# Side-chain requirements at the interface of a minibinder and a DUF4265 protein

The target is a DUF4265 domain-containing protein from Bacteroidota, and the sequence used here may represent a single domain of it. Its binding site comprises an exposed strand edge, neighbouring hydrophobic side chains, and helices and loops that bear several acidic residues.

Target sequence: MNLRKLFGLQSKDKKPYEHADVLHLWEDDYLMIELLPKENLEFVKNENKRIDEFGQEHFEVNGFTDITIIREKPFKTFDRQIPTSQVVQIFSETDLHRIEKVVMQGVGLLEGDKAPLGYGSNKFAVIIEDKSGVLENIWITGSTETDQERQNLKQGLQEIGKQFEFIGIDWFKSEYYDLNDEKKIEDYIKNSC

Starting minibinder, 63 residues: MKYKNILAIIAFKDKKIQELYLSNPELVEKAFKKKFPNFVGKFSAKKRPDFQLLASVQLKEEE

Co-folded model of the target and the binder:
């Protein structure tokens, strides 16, 4: 599944399909809450500072200020060559459910092998992006609803931190969390998931 | 044909100007497309602190 392509093909005019037992995948959420190799820590700190300060002194005459982007990560997850199956095994050993069905605006219902690889519920998911058997991205969408969901997500995130030394990122709030620190994982889930 | 995701930060001078553009989303999209003409799909952005918006968008790139 190539989520970047699917989001690029979404129709702007179609009303979302609402279904209570189906996870909705929103283009707006894509990679906003994501896990990155810890080698990116200084990049994330500097980028958060840059974007938090952006626009303070750069205003156009008409009051519309500038546009910037979060720059490319210097240490890509794909370059770690982590087998996707190892991440799947971590989450399959939790009580989070394998995502079977999703709805995307402008695309419709995706089921089975066409649904993205992920674990969660109809309100939240950890999405695992694979490229030829190698982990490309892990990102989180939606919000946990129960203490049981939060505990299972914590279990998975602890293993990701322990096995792969990743950090959790929230670009919406300019926050980052060391996944080798149980308290930080709890904060990440409480504040961003 | 390839697609690249970017996270874009859009900043406004103050709250009034931010609200003007949020009430007229076509103006934000037009300004965004001027800077990123290879943008595809639907433009949607969420409010951030300090009169910013954060958008996750796809850019179409030639191979």
């Amino acid at each position: 599944m190539n989520l970047r392509k699917l989001f690029g093909l979404q129709s702007k005019d179609k009303k979302p399909y609402e279904h209570a037992d189906v996870l909705h995948l929103w283009e707006d959420d894509y990679l906003m809450i994501e896990l990155l190799p810890k080698e990116n820590l200084e990049f994330v700190k500097n980028e958060n500072k840059r974007i938090d300060e952006f626009g303070q002194e750069h205003f156009e005459v008409n009051g519309f200020t500038d546009i910037t982007i979060i720059r490319e990560k210097p240490f890509k997850t794909f370059d770690r060559q982590i087998p996707t199956s190892q991440v799947v095994q971590i989450f399959s050993e939790t009580d989070l459910h394998r995502i079977e069905k999703v709805v995307m605006q402008g695309v419709g219902l995706l089921e089975g092998d066409k649904a993205p690889l992920g674990y969660g519920s109809n309100k939240f998911a950890v999405i695992i992006e694979d490229k030829s058997g190698v982990l490309e991205n892990i990102w989180i969408t939606g919000s946990t609803e129960t203490d049981q969901e939060r505990q299972n997500l914590k279990q998975g995130l602890q293993e990701i931190g322990k096995q792969f030394e990743f950090i959790g990122i929230d670009w919406f709030k300019s926050e980052y969390y060391d996944l080798n620190d149980e308290k930080k994982i709890e904060d990440y889930i409480k504040n961003s998931c | 044909m390839k697609y690249k995701n970017i996270l874009a930060i859009i900043a406004f001078k103050d709250k009034k100007i931010q609200e003007l553009y949020l009430s007229n989303p076509e103006l934000v999209e037009k300004a965004f497309k001027k800077k990123f003409p290879n943008f595809v799909g639907k433009f949607s952005a969420k409010k951030r602190p300090d009169f910013q918006l954060l958008a996750s968008v796809q850019l179409k790139e030639e191979e």

Every structure and every statement about binding below comes from prediction, and nothing has been measured.

In the starting model, the binder's first strand pairs with the target backbone at Asp66, Thr68 and Ile70. Its second and third strands lie against a surface that includes target Asp28, Asp52, Trp171 and Phe172. Each trial alters the best design so far, termed the parent sequence, and is judged against it.

## The binder's loops and its second and third strands

The first trial changes binder Phe36 to Leu, and the variant is predicted to be a far weaker binder than the parent sequence. Phe36 extends from a loop to rest against target Ile69, whereas the leucine variant cannot be placed reliably on the target. Hydrophobic character alone appears insufficient, and the size or flatness of the ring may matter.

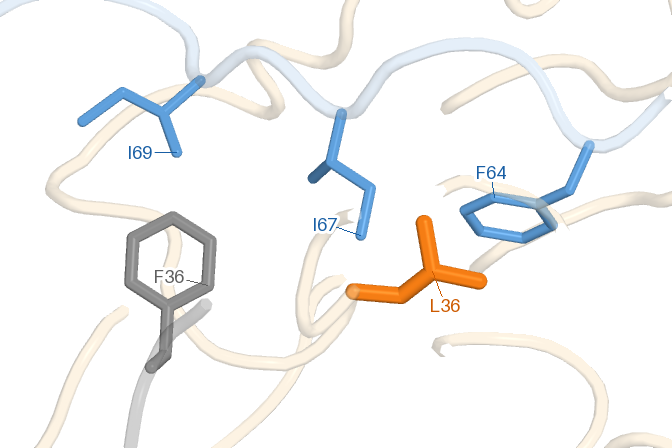
Phe36 to Leu, overlaid on the earlier pose, with the old side chain in gray, the new one in orange, and target Phe64, Ile67 and Ile69 in blue. Only one of the repeated predictions is pictured each time, with dashes for its possible hydrogen bonds; the text follows the consensus of the predictions, so the two can differ.

With binder Ser56 changed to Ala, predicted binding is greatly reduced. This third-strand serine contacts target Asp28 and hydrogen bonds to the backbone of target Tyr30. Alanine lacks only the hydroxyl, yet no dependable complex emerges, which suggests that the hydrogen bond helps to seat the starting design.

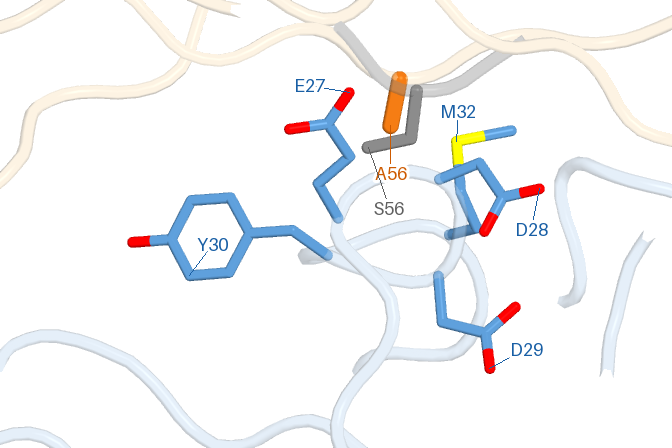
Ser56 to Ala, with target Glu27, Asp28, Asp29, Tyr30 and Met32.

The computed outcome for binder Arg48 to Val together with Gln58 to Arg is a large loss. Arg48, on the second strand, forms a salt bridge with target Asp52, lies against target Phe172, and hydrogen bonds to the target's Ser174 and the backbone of its Trp171 and Phe172. Gln58, on the third strand, meets target Phe7 and Gly8. Valine cannot reproduce the arginine's polar interactions, but the variant's placement is uncertain and the loss cannot be assigned to either substitution.

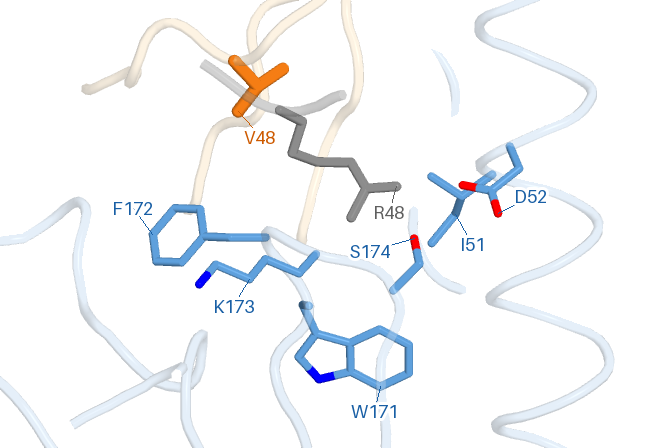
Arg48 to Val, with target Ile51, Asp52, Trp171, Phe172, Lys173 and Ser174.

For binder Arg48 to Met alone, predicted affinity is severely compromised. Methionine retains a long, flexible chain but has neither the charge to pair with target Asp52 nor the donors to bond with the target backbone, and the model finds no settled binding mode. The guanidinium group is therefore likely to be what this position needs.

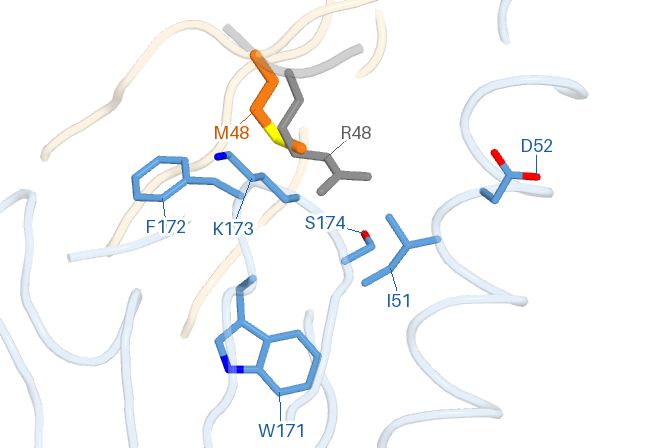
Arg48 to Met, with target Ile51, Asp52, Trp171, Phe172, Lys173 and Ser174.

The variant carrying binder Lys13 to Met is modelled as much the weaker binder. Lys13, in the loop after the first strand, lies against target Phe59 and Gly63 and shares a main-chain hydrogen bond with the latter. Methionine could in principle preserve these contacts, so they do not explain why its complex is poorly defined. The charged tip may suit a partly exposed position.

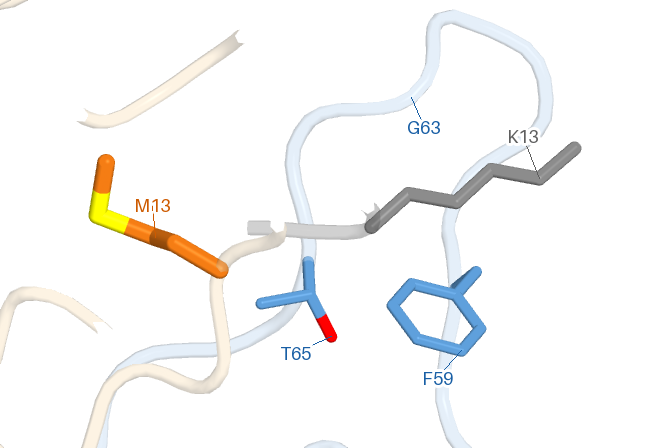
Lys13 to Met, overlaid on the earlier pose, with target Phe59, Gly63 and Thr65.

## Around the target's aspartates

With binder Pro49 changed to Lys, binding is expected to be greatly enhanced. The proline, on the second strand, only grazes target Phe172, while the lysine lies along target Asp52 and forms a salt bridge with it. Added charge complementarity plausibly contributes, as may the removal of proline's constraint on the strand. Farther away, binder Lys13 gains side-chain packing and a backbone hydrogen bond with target Phe64, although it loses packing against target Gly63. This variant becomes the parent sequence.

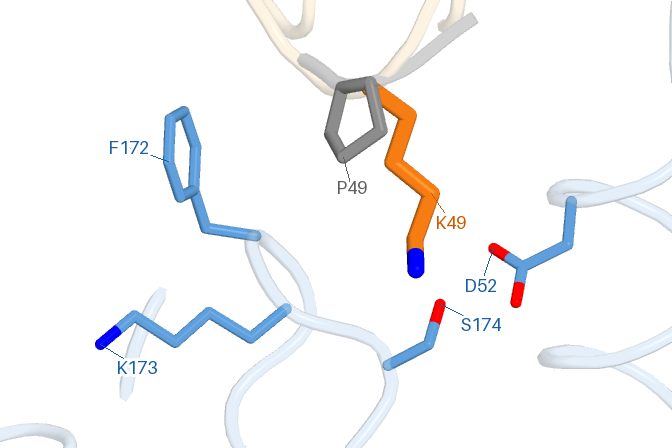
Pro49 to Lys, with target Asp52, Phe172, Lys173 and Ser174.

Relative to this new parent, the predicted outcome for binder Ser44 to Gly with Lys46 to Arg is a loss. Glycine gives up the loop serine's hydrogen bond to target Asp28 and makes only glancing contact. On the second strand, arginine preserves the lysine's salt bridge to target Asp29 and contact with target Phe172, and also reaches Asp28. The missing hydroxyl or a looser loop could be responsible, though neither substitution is tested alone.

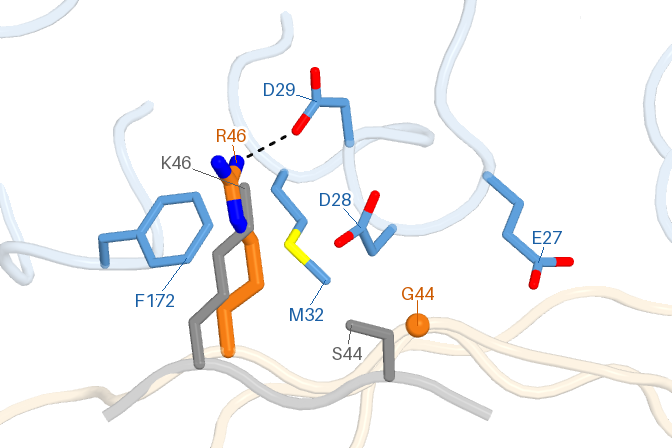
Ser44 to Gly and Lys46 to Arg, with target Glu27, Asp28, Asp29, Met32 and Phe172.

For binder Asp50 to Asn, computed affinity is essentially unaltered. The loop aspartate has no persistent partner, whereas asparagine hydrogen bonds to the backbone of target Asp52. Removing a negative charge near an acidic residue seems favourable, but binder Lys13 and Ile17 lose contact with target Phe64, which may offset any benefit. The parent sequence is retained.

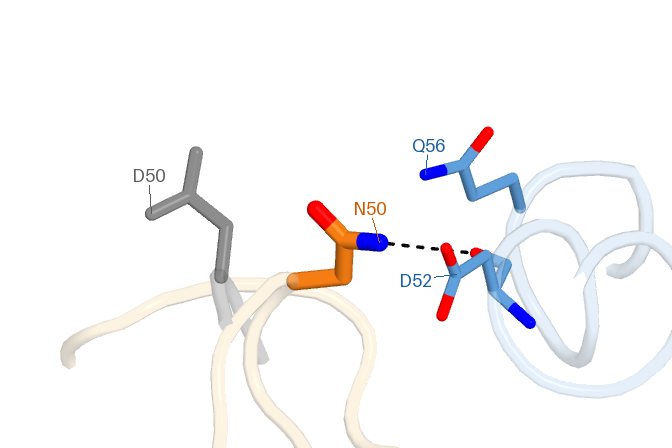
Asp50 to Asn, with target Asp52 and Gln56.

## The paired strand and its surroundings

Changing binder Asn5 to His yields a variant predicted to bind more weakly than the parent. On the first strand, asparagine contacts target Arg4 and Tyr30. Histidine keeps Tyr30 but exchanges Arg4 for target Leu31. The bulkier ring may fit less well here, although so modest a rearrangement offers no firm explanation.

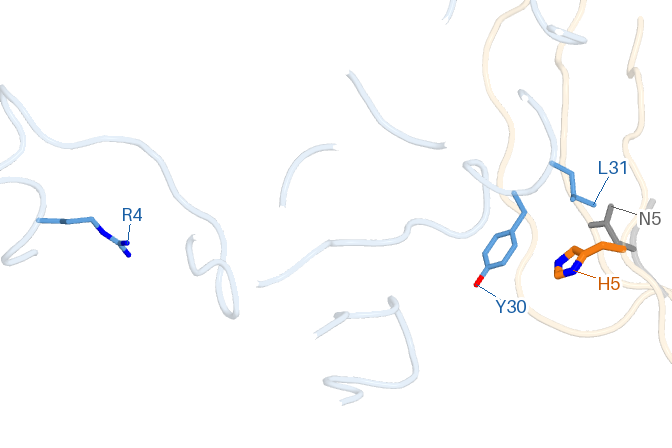
Asn5 to His, with target Arg4, Tyr30 and Leu31.

With binder Phe39 changed to Lys, modelled binding is sharply reduced. This loop phenylalanine makes no sustained contact with the target, and the lysine actually adds one with target Ile69. However, binder Lys13 and Ile17 disengage from target Phe64. One reading is that the ring supports the binder's own fold, a role that a charged side chain would fill poorly.

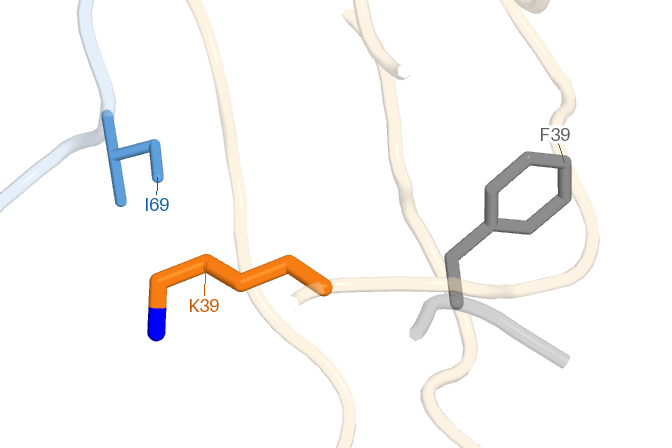
Phe39 to Lys, with the earlier binder overlaid on the new pose beside target Ile69.

The expected result of binder Ala55 to Tyr is a loss of affinity. Both side chains, on the third strand, merely brush target Met32, so the larger one adds little directly. On the first strand, binder Ala11 switches its backbone hydrogen bond from target Asp66 to Thr65, and binder Ile9 loses packing against target Thr68. The extra bulk may disturb the strand pairing indirectly.

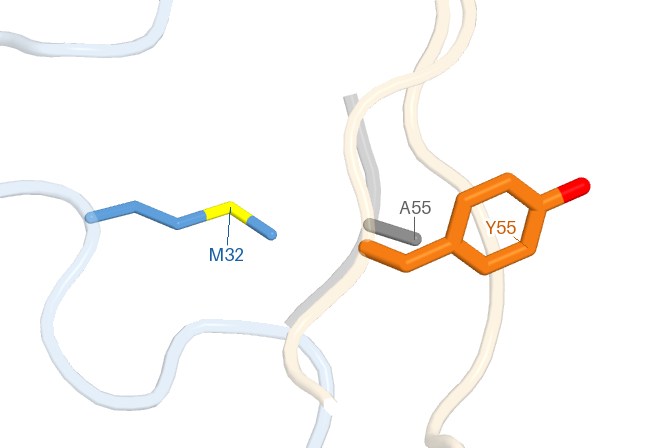
Ala55 to Tyr, with target Met32.

For binder Gln58 to Pro, predicted affinity is heavily compromised. In the parent, the glutamine lies against target Arg4, Phe7 and Gly8, while the proline variant has no trustworthy bound arrangement. Proline shortens the side chain, removes a backbone hydrogen-bond donor and restricts the strand's geometry, any of which could account for the result.

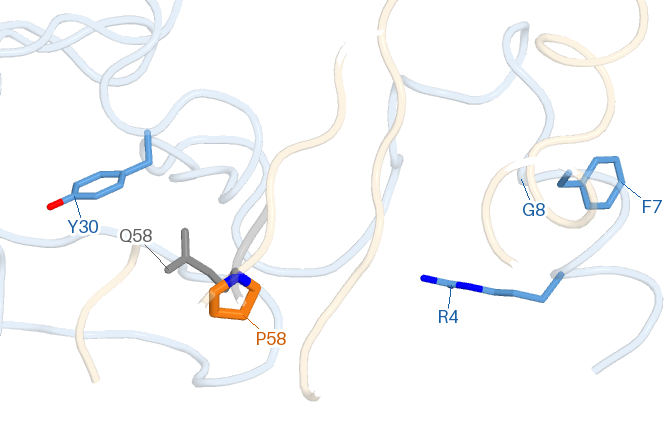
Gln58 to Pro, with target Arg4, Phe7, Gly8 and Tyr30.

The variant combining binder Ile9 to Met and Ala55 to Val is computed to be far weaker than the parent. Met9 maintains contact with target Ile51 and Phe54 and the backbone bond to target Thr68, but loses the isoleucine's packing against that threonine. Val55 loses even the marginal contact with target Met32, and binder Lys13 separates from target Phe64. A β-branched residue may brace the first strand better, but both trials that enlarge Ala55 fare poorly, so either substitution could be at fault.

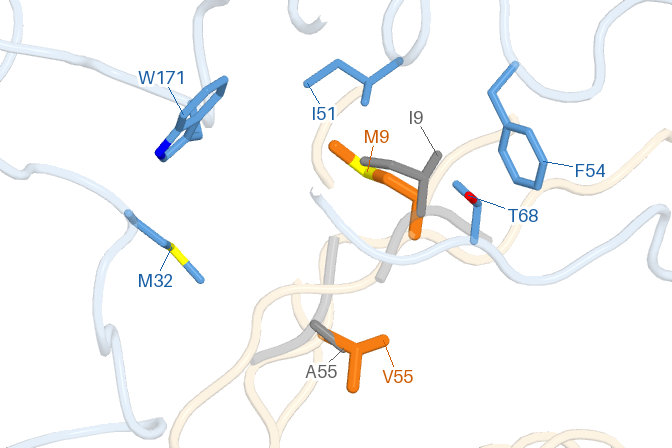
Ile9 to Met and Ala55 to Val, with target Met32, Ile51, Phe54, Thr68 and Trp171.

With binder Leu7 to Arg and Asp50 to Asn applied together, predicted binding is enhanced. Leu7, on the first strand, contacts target Ile70 and Trp171. Arginine gives up Trp171 but keeps the packing and backbone pairing with Ile70. It also runs alongside target Leu31 and Met32, hydrogen bonds to the Leu31 backbone and forms a salt bridge with target Glu34. Binder Asn50 again bonds to the backbone of target Asp52, and binder Gly41 gains a main-chain bond with target Gly8.

Because Asn50 alone makes little difference in the same parent, Arg7 is the likelier source of the gain, although the two may cooperate. Its aliphatic stem appears to replace leucine while its tip reaches polar partners. Both substitutions are carried forward in the parent sequence.

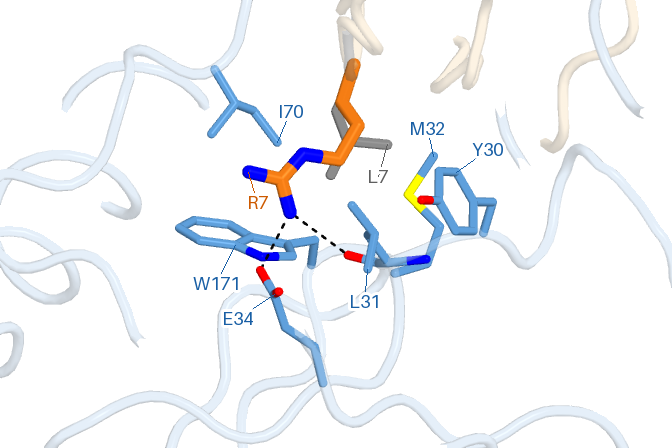
Leu7 to Arg, with target Tyr30, Leu31, Met32, Glu34, Ile70 and Trp171.

The modelled outcome for binder Ala8 to Val is no appreciable change. Either residue, on the first strand, only skims target Ile67 and Thr68. Binder Arg7 gains contact with target Trp171 and binder Lys49 bonds to the backbone of target Lys173, while binder Phe32 and Lys35 lose packing against target Ile67. These shifts may cancel, and alanine is retained.

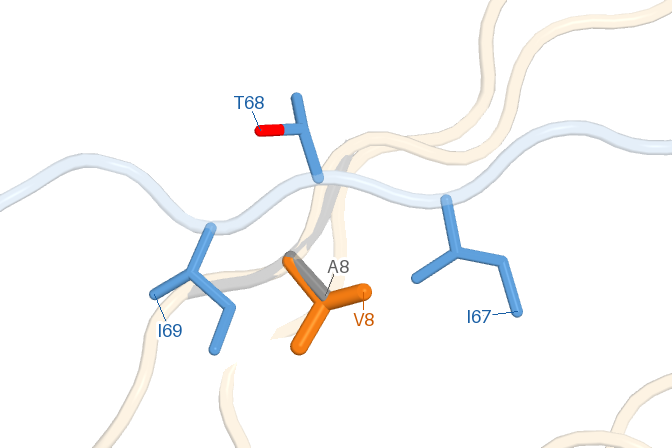
Ala8 to Val, with target Ile67, Thr68 and Ile69.

For binder Lys13 to Trp, expected affinity is severely compromised. The lysine rests against target Phe59 and Gly63, and the tryptophan variant cannot be positioned with any certainty. Bulk alone is an unlikely explanation, since the slimmer methionine is also poorly tolerated. Both replace a charged side chain with a hydrophobic one, although no salt bridge identifies a role for that charge.

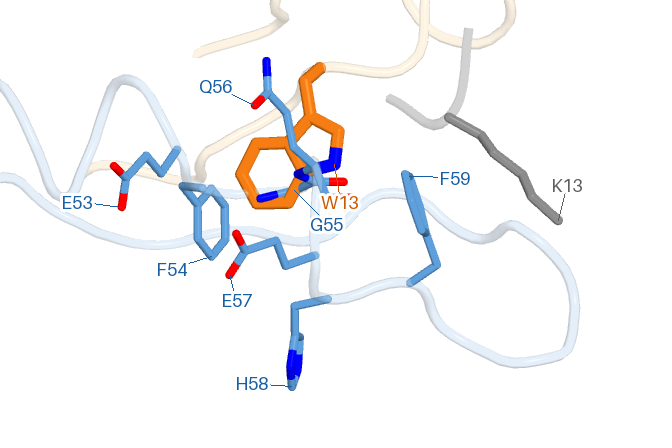
Lys13 to Trp, overlaid on the earlier pose, with target Glu53 through Phe59.

## The interface as a whole

The best design overall carries Leu7 to Arg, Pro49 to Lys and Asp50 to Asn. Its interface is modelled with confidence, and it is predicted to bind far better than the starting design.

Final sequence: MKYKNIRAIIAFKDKKIQELYLSNPELVEKAFKKKFPNFVGKFSAKKRKNFQLLASVQLKEEE

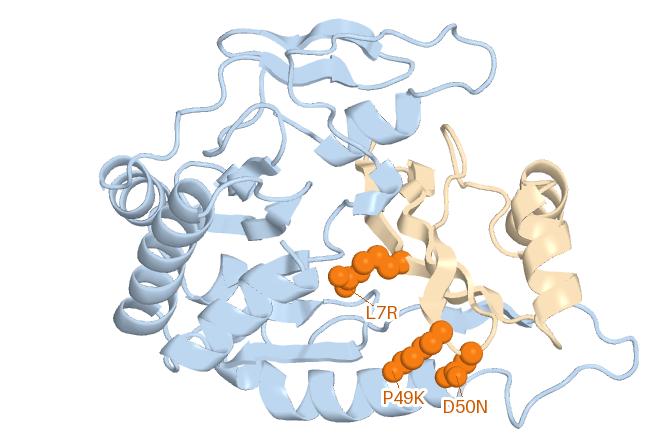
The whole final complex, with the target in pale blue, the binder in pale orange and the side chains that differ from the start as orange spheres.

The predictions favour a binder that pairs its first strand with the target's Asp66 to Ile70 segment and presents long, basic side chains to the nearby acids. Binder Arg48 and Lys49 converge on target Asp52, binder Lys46 meets target Asp29, and binder Arg7 reaches target Glu34. A neutral amide at binder position 50 is compatible with this arrangement, though it brings no clear gain alone.

Elsewhere on the binder, they favour an aromatic ring at position 36 against target Ile69, lysine at 13, asparagine at 5 and glutamine at 58. Phe39 is worth retaining despite its lack of direct contact. The hydroxyl of Ser56 appears important in the starting design, although its contacts do not persist in the final model. Support for Ile9 and Ser44 is less certain because it rests on paired substitutions.

The predictions disfavour hydrophobic replacements for binder Lys13 or Arg48, proline at 58 and added bulk at 55. They also caution against judging a substitution by a new contact alone, since the same change can loosen the interface elsewhere.